A binder for this site on the HD domain-containing protein from Desulfovibrio has to cover a mostly helical surface where leucine, valine and alanine side chains lie among arginines and glutamates. The chemical problem is to bury the nonpolar groups while leaving their charged neighbours either a partner or access to water. All structures and binding effects described here are computational predictions, not experimental measurements.

Target sequence: MRMADFFNEAGMLRHTPRSGYAFLGSGAENVAEHSFRTAVMGYALARMAGADAARTTLLCLFHDLHEARTGDFNYVNHRYNTCRAKEALDDAVCGTGLEEDMGGFWTEWTESGTTEAALAHDADQLDLIFNLKTELDKGNTFALEWLESAVRRLTTPQARLMAAAALRTDHNRWWYGRVEKSWWVHRK

Starting minibinder, 67 residues: QSTRERLLKIMARLLVEFAEQKLEQGVSPETIKDFFDEYIDLPEEVRDFLEAFLSGEDVDFDEFRSN

Computed backbone of the complex, before any changes:
Amino acid sequence: MRMADFFNEAGMLRHTPRSGYAFLGSGAENVAEHSFRTAVMGYALARMAGADAARTTLLCLFHDLHEARTGDFNYVNHRYNTCRAKEALDDAVCGTGLEEDMGGFWTEWTESGTTEAALAHDADQLDLIFNLKTELDKGNTFALEWLESAVRRLTTPQARLMAAAALRTDHNRWWYGRVEKSWWVHRK
Amino acid sequence: QSTRERLLKIMARLLVEFAEQKLEQGVSPETIKDFFDEYIDLPEEVRDFLEAFLSGEDVDFDEFRSN
Repeated sequence: MRMADFFNEAGMLRHTPRSGYAFLGSGAENVAEHSFRTAVMGYALARMAGADAARTTLLCLFHDLHEARTGDFNYVNHRYNTCRAKEALDDAVCGTGLEEDMGGFWTEWTESGTTEAALAHDADQLDLIFNLKTELDKGNTFALEWLESAVRRLTTPQARLMAAAALRTDHNRWWYGRVEKSWWVHRK
Repeated sequence: QSTRERLLKIMARLLVEFAEQKLEQGVSPETIKDFFDEYIDLPEEVRDFLEAFLSGEDVDFDEFRSN
């Protein structure tokens, strides 16, 4: 059954690095974990916008599926290579019965002006923005250069609001800063 | 310029762009201000900048800190 091959191929994303972090000098991410949090953010942004949250989530989840075959091309790679992303996606899903659905997500992601596509693209940037803020909190001030560029790629008000919230929020606040310090010392 | 100053400028730009989109949708400046007060703990410098923008003043991000 071709579906088992497809599932194993999707699993390769855990071993596919987000190649741009080598230039940043700190941090790391694989495509699977990127796709997961991007989908979480896409769902939330769509709920804030009153858009189709399920559709936005799927756009996010599948947007980099082809990278199991192509790898993650950074801006330098693109200068010297042509990424055959659509062909890689078509080969990945050929014979699974998912071709129409995956083709539809691809087309909406790449060509469409839908609200869901705009929110999904912004979720993709927002995952990066939150990671860059984490690296900045850890002391990598070069992450600020990347933050300036990443926020300029946002198009939706929901994502702009969340990016502003990220800049105000220490990355440890949710767990460390919301509990009395005695808990971390004494568990009381 | 410091890391804090650069972050405040980025935040101010994001929130002005957000406000511009909401104004284009017909949301009042008062509603936008109330929204910011409820959902974001804004630094005073950013809050003052946004209030100037929402009141109709021409704002200059290069002058962000002098006001």

The binder laid its first helix across the site, with further contacts from its second helix and the loop after it. Each variant was made from, and compared with, the best design so far, called the parent sequence. Replacements always refer to the binder.

## Variant 1: L7->F/E17->S/Q21->E

All three positions lay in the first helix. L7 rested against target L136 and L144, and E17 formed a salt bridge with target R160. Q21 touched target P157 and hydrogen-bonded to R160 and the T155 backbone.

The bottom line was much poorer predicted binding. F7 reached target K133 and L167 but left L144, and S17 touched R160 without pairing with its charge. E21 took over that salt bridge but lost the backbone bond. A relocated ion pair may not have made up for these losses, though no replacement was isolated.

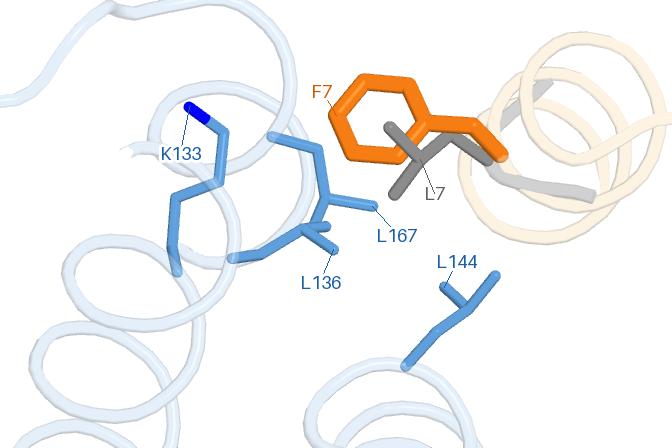
L7->F among target K133, L136, L144 and L167, with the old side chain gray, the new one orange and target residues blue. In every panel, a dashed line is a polar contact in that particular model; the text follows the consensus of the predictions, so the two can differ.

## Variant 2: R6->H/L14->M/F35->L

R6 lay against target L144 and formed salt bridges with E145 and E148. L14 nestled among target V151, R160, A163 and A164, while F35, in the second helix, touched target L161.

Predicted affinity fell far below that of the parent sequence. H6 kept L144 and hydrogen-bonded to E148, M14 exchanged R160 for L167, and L35 had no lasting contact. Binder K22 and Y39 gained contacts, but losing the salt bridges of R6 plausibly cost more.

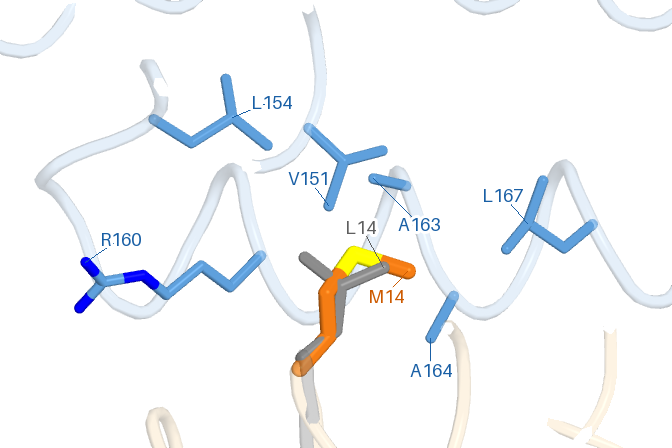
L14->M with target V151, L154, R160, A163, A164 and L167.

## Variant 3: L7->F/L14->R/Q21->N

These replacements spanned the first helix: L7 against target L136 and L144, L14 between target V151 and A164, and Q21 bonded to target T155 and R160.

The takeaway was a sharp deterioration in modelled binding. The binder could not be placed reliably, so its new contacts were unknown. An arginine at 14 would bring positive charge into a largely nonpolar patch beside target R160, which made it one likely contributor.

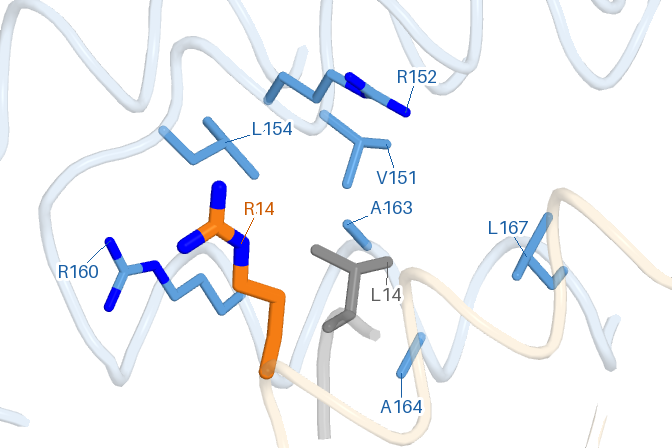
L14->R with target V151, R152, L154, R160, A163, A164 and L167.

## Variant 4: L7->T/M11->W/L15->I

The original residues formed a nonpolar stripe along the first helix, with L7 on target L136 and L144, M11 on L167 and R168, and L15 on A164.

With these introduced, the predicted verdict was severe impairment, and no dependable binding arrangement emerged. Tryptophan may have been too bulky, and the β-branched threonine and isoleucine suit a helix less well than leucine.

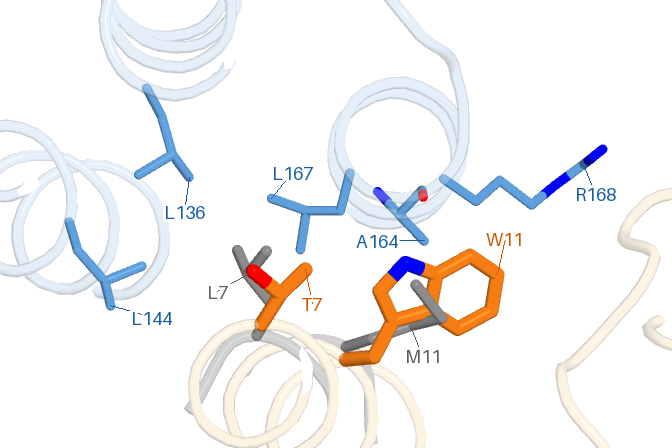
M11->W and L7->T with target L136, L144, A164, L167 and R168.

## Variant 5: T3->E

T3, near the start of the first helix, only grazed target L136, T141 and L144.

The replacement appeared inconsequential for predicted binding. E3 settled against target T141 without forming a salt bridge. At this edge of the site, its charge could probably stay in water.

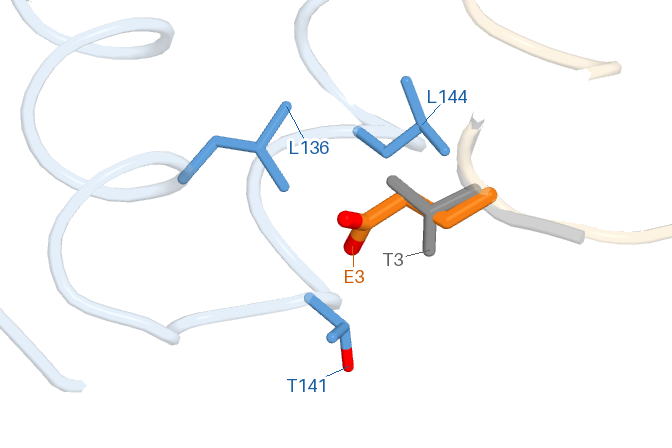
T3->E near target L136, T141 and L144.

## Variant 6: I10->L

I10, in the first helix, sat against target E148, V151 and L167.

On balance, computed binding was essentially unaffected. L10 kept those neighbours and added target L147, suggesting that either isomer filled the space adequately. The parent sequence retained I10.

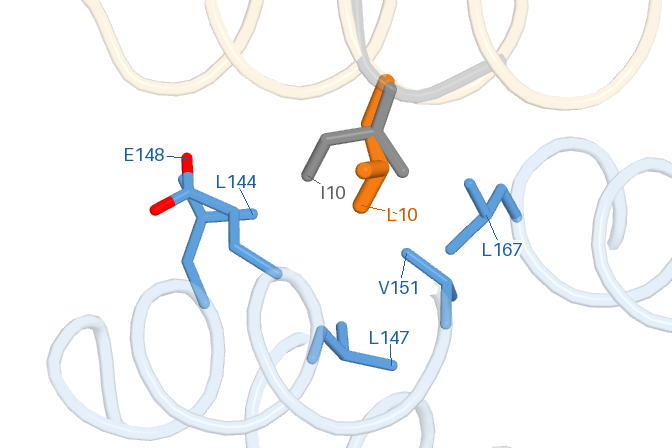
I10->L with target L144, L147, E148, V151 and L167.

## Variant 7: I10->L/F18->L/I40->A

I10 touched target E148, V151 and L167. F18, later in the same helix, covered target P157 and L161, and I40 in the loop also met L161.

Modelled affinity dropped steeply relative to the parent sequence. L10 kept its neighbours and L18 added target R160, but A40 lost steady contact. Elsewhere, the R6 salt bridge to target E145, E17's packing against R160 and Q21's bond to T155 disappeared. Since I10->L alone was neutral, the smaller side chains around L161 were the likelier cause.

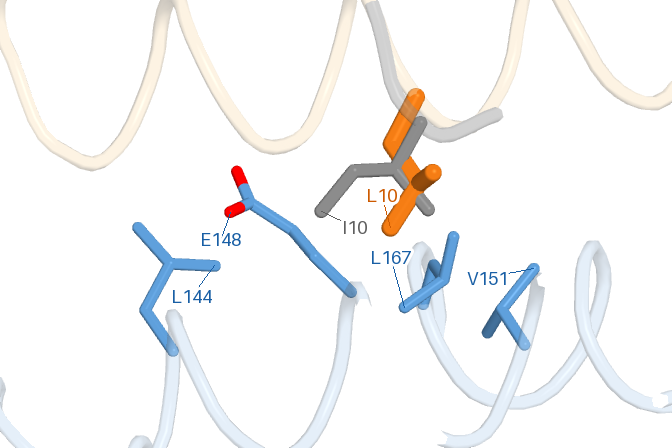
I10->L with target L144, E148, V151 and L167.

## Variant 8: R6->T/F18->K/D41->N

R6 paired with target E145 and E148, and F18 covered target P157 and L161. In the loop, D41 held target R168 through a salt bridge and a backbone hydrogen bond.

The takeaway was much weaker predicted binding, with no trustworthy placement of the binder. Removing charged partners from both flanks and putting lysine on a nonpolar patch could each have contributed.

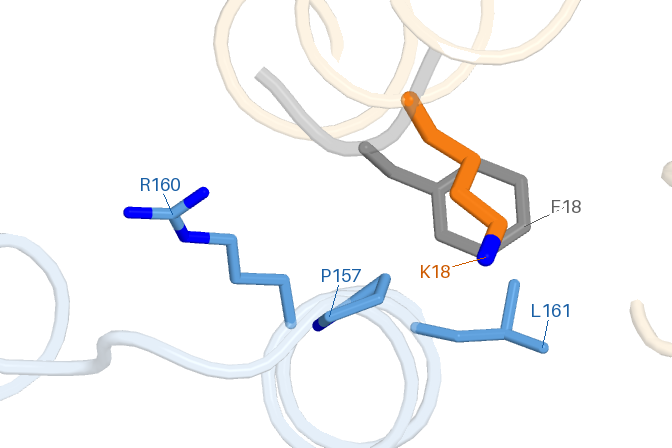
F18->K with target P157, R160 and L161.

## Variant 9: L7->F/L15->G/P43->A

L7 contacted target L136 and L144, L15 contacted target A164, and loop residue P43 leaned on target R168.

Once these were introduced, predicted binding was heavily impaired and the binder's position was uncertain. Glycine removes packing surface and tends to destabilize helices, and losing proline may have loosened the loop. L7->F was never tested alone, so its share remained unknown.

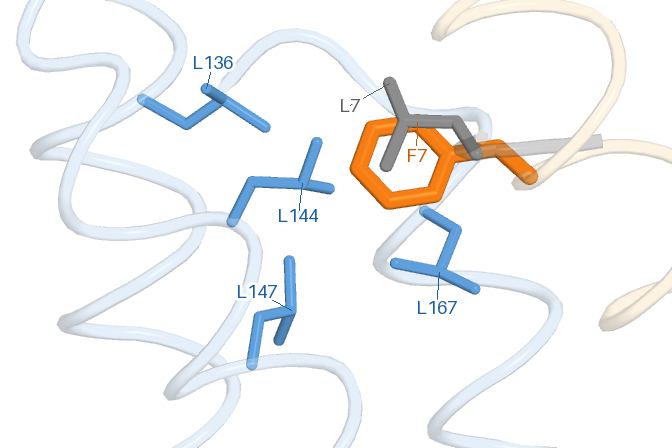
L7->F with target L136, L144, L147 and L167.

## Variant 10: L7->G/F18->Q/I40->S

L7 covered target L136 and L144 at one end of the site. At the other, F18 and I40 met target L161, with F18 also on P157.

The combination appeared highly detrimental to computed binding and gave no credible bound structure. Stripping nonpolar side chains from both ends probably left too little surface to bury.

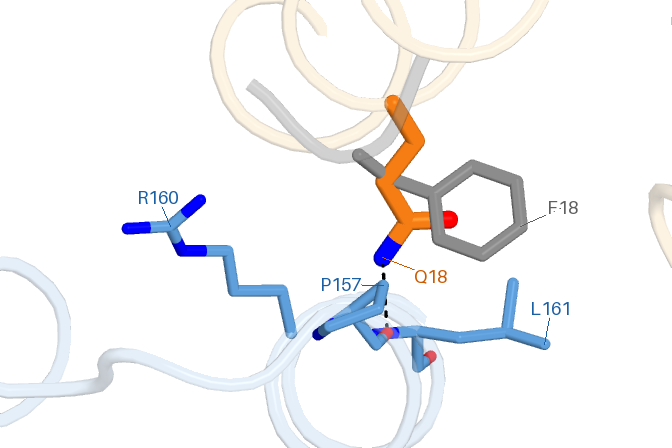
F18->Q with target P157, R160 and L161.

## Variant 11: F18->M

The aromatic ring of F18 lay over target P157 and L161.

The bottom line was about the same predicted binding, and the parent sequence stayed as it was. M18 kept both contacts, while binder M11 and I40 gained target A164 and binder Y39 gained L161. A long, flexible nonpolar chain seemed able to stand in for the ring.

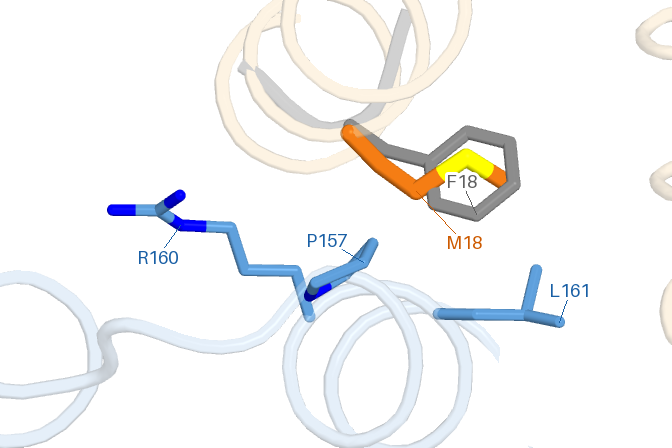
F18->M with target P157, R160 and L161.

## Variant 12: E57->R

E57 lay in a loop late in the binder and had no persistent contact with the target.

Predicted affinity roughly matched that of the parent sequence. R57 made no stable contact either, so the charge reversal was probably too remote to matter.

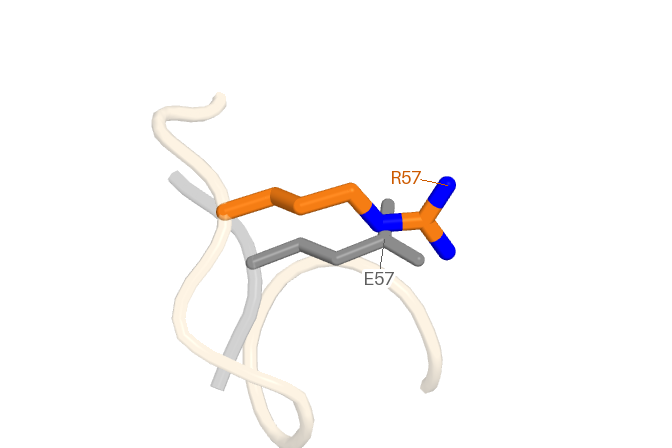
E57->R, with no target residue near enough to be drawn.

## Variant 13: L14->Y

L14, midway along the first helix, filled the space among target V151, R160, A163 and A164.

The takeaway was that modelled binding deteriorated. Y14 still touched V151 and R160 and hydrogen-bonded to the V151 backbone, but lost both alanines. Binder T3 and R6 now lay against target E148, with R6 leaving L144 and E145 and nearing the like-charged R152, while L7 lost L136. The ring was probably too large for this spot and displaced the helix.

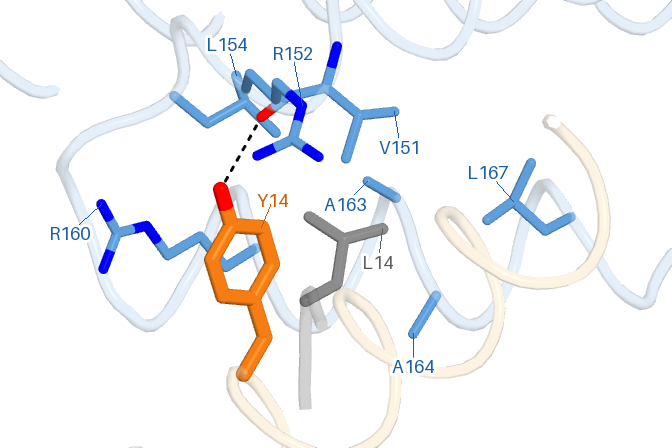
L14->Y with target V151, R152, L154, R160, A163, A164 and L167.

## Variant 14: I40->V

I40, in the loop after the second helix, rested on target L161.

With valine introduced, the predicted verdict was improvement, and this variant became the parent sequence. V40 kept L161 and also reached target A164 and A165. Binder Y39 gained target M48 and L161, and binder K22 gained P157. Removing one carbon probably let the loop sit closer to the alanines while preserving nonpolar contact.

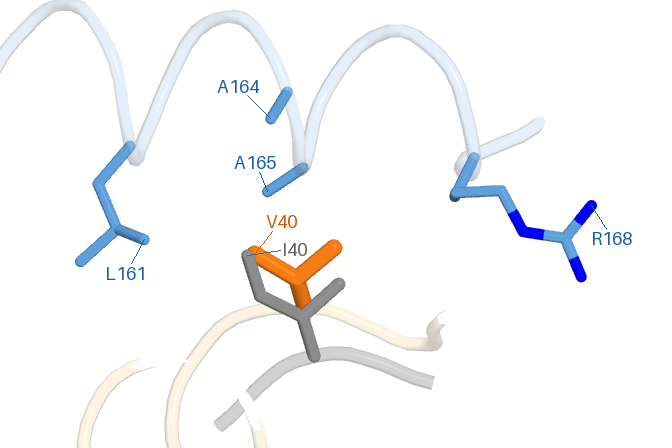
I40->V with target L161, A164, A165 and R168.

## Variant 15: R6->K/Q21->E/Y39->I

R6 paired with target E145 and E148, and Q21 hydrogen-bonded to target T155 and R160. Y39, in the second helix, now lay against target M48, L161 and M162.

The set appeared detrimental to predicted binding. K6 kept only L144, E21 kept only P157, and I39 merely brushed target R168. Neighbouring V40 lost its contacts too. Keeping a positive charge at 6 had not preserved the salt bridges, but the losses were too widespread to assign to one replacement.

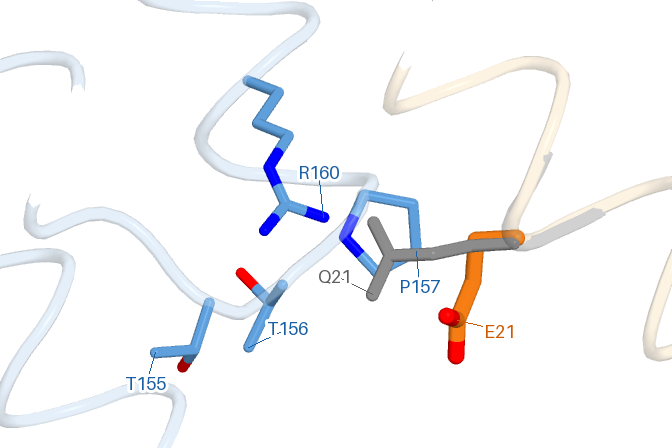
Q21->E with target T155, T156, P157 and R160.

## Variant 16: E17->Q/F18->M/F35->E

E17 formed a salt bridge with target R160, and F18 covered target P157 and L161. In this parent sequence, F35 only skimmed L161.

The bottom line was improved predicted binding, and all three replacements were carried forward. Q17 lay against R160 and hydrogen-bonded to it, M18 kept both contacts, and E35 remained marginal. Binder L15 gained target L161 as V40 lost it. These small shifts did not clearly explain the gain, and F18->M alone had been neutral in the earlier parent sequence.

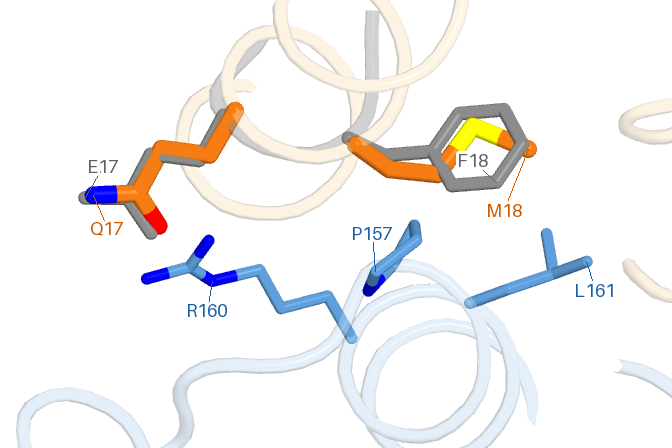
F18->M and E17->Q with target P157, R160 and L161.

## Overall best design

Variant 16 was the best design, carrying E17->Q/F18->M/F35->E/I40->V. It had a confidently modelled interface and was predicted to bind far better than the starting sequence.

Final sequence: QSTRERLLKIMARLLVQMAEQKLEQGVSPETIKDEFDEYVDLPEEVRDFLEAFLSGEDVDFDEFRSN

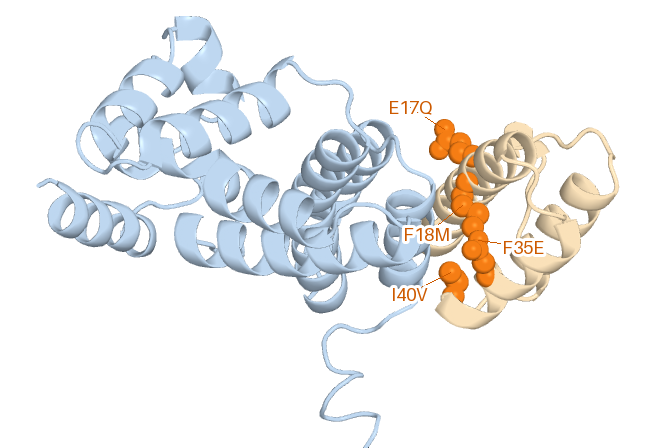
The final complex, with the target pale blue, the binder pale orange and side chains that differ from the start as orange spheres.

## What this target wants

The predictions favored a nonpolar stripe on the first helix, made of binder L7, I10, M11, L14, L15 and M18, covering the target from L136 and L144 through V151 and L167 to L161 and A164. Position 10 accepted isoleucine or leucine, and 18 accepted phenylalanine or methionine, while 14 fared best as leucine. Beyond that helix, they favored Y39 against target M48, L161 and M162, and a compact valine at 40 against A164 and A165.

Around this core, the best model used R6 for target E145 and E148, D41 and P43 for R168, and the Q21 amide for the T155 backbone and R160. Position 17 did not need a charge, since glutamine could hydrogen-bond to R160. Positions 3 and 57 tolerated the charged replacements tried.

The predictions argued against tyrosine at 14. Less certainly, because the changes came in groups, they also disfavored glycine, polar, charged or bulkier residues in the stripe, alanine or serine at 40, and replacing R6 or Q21.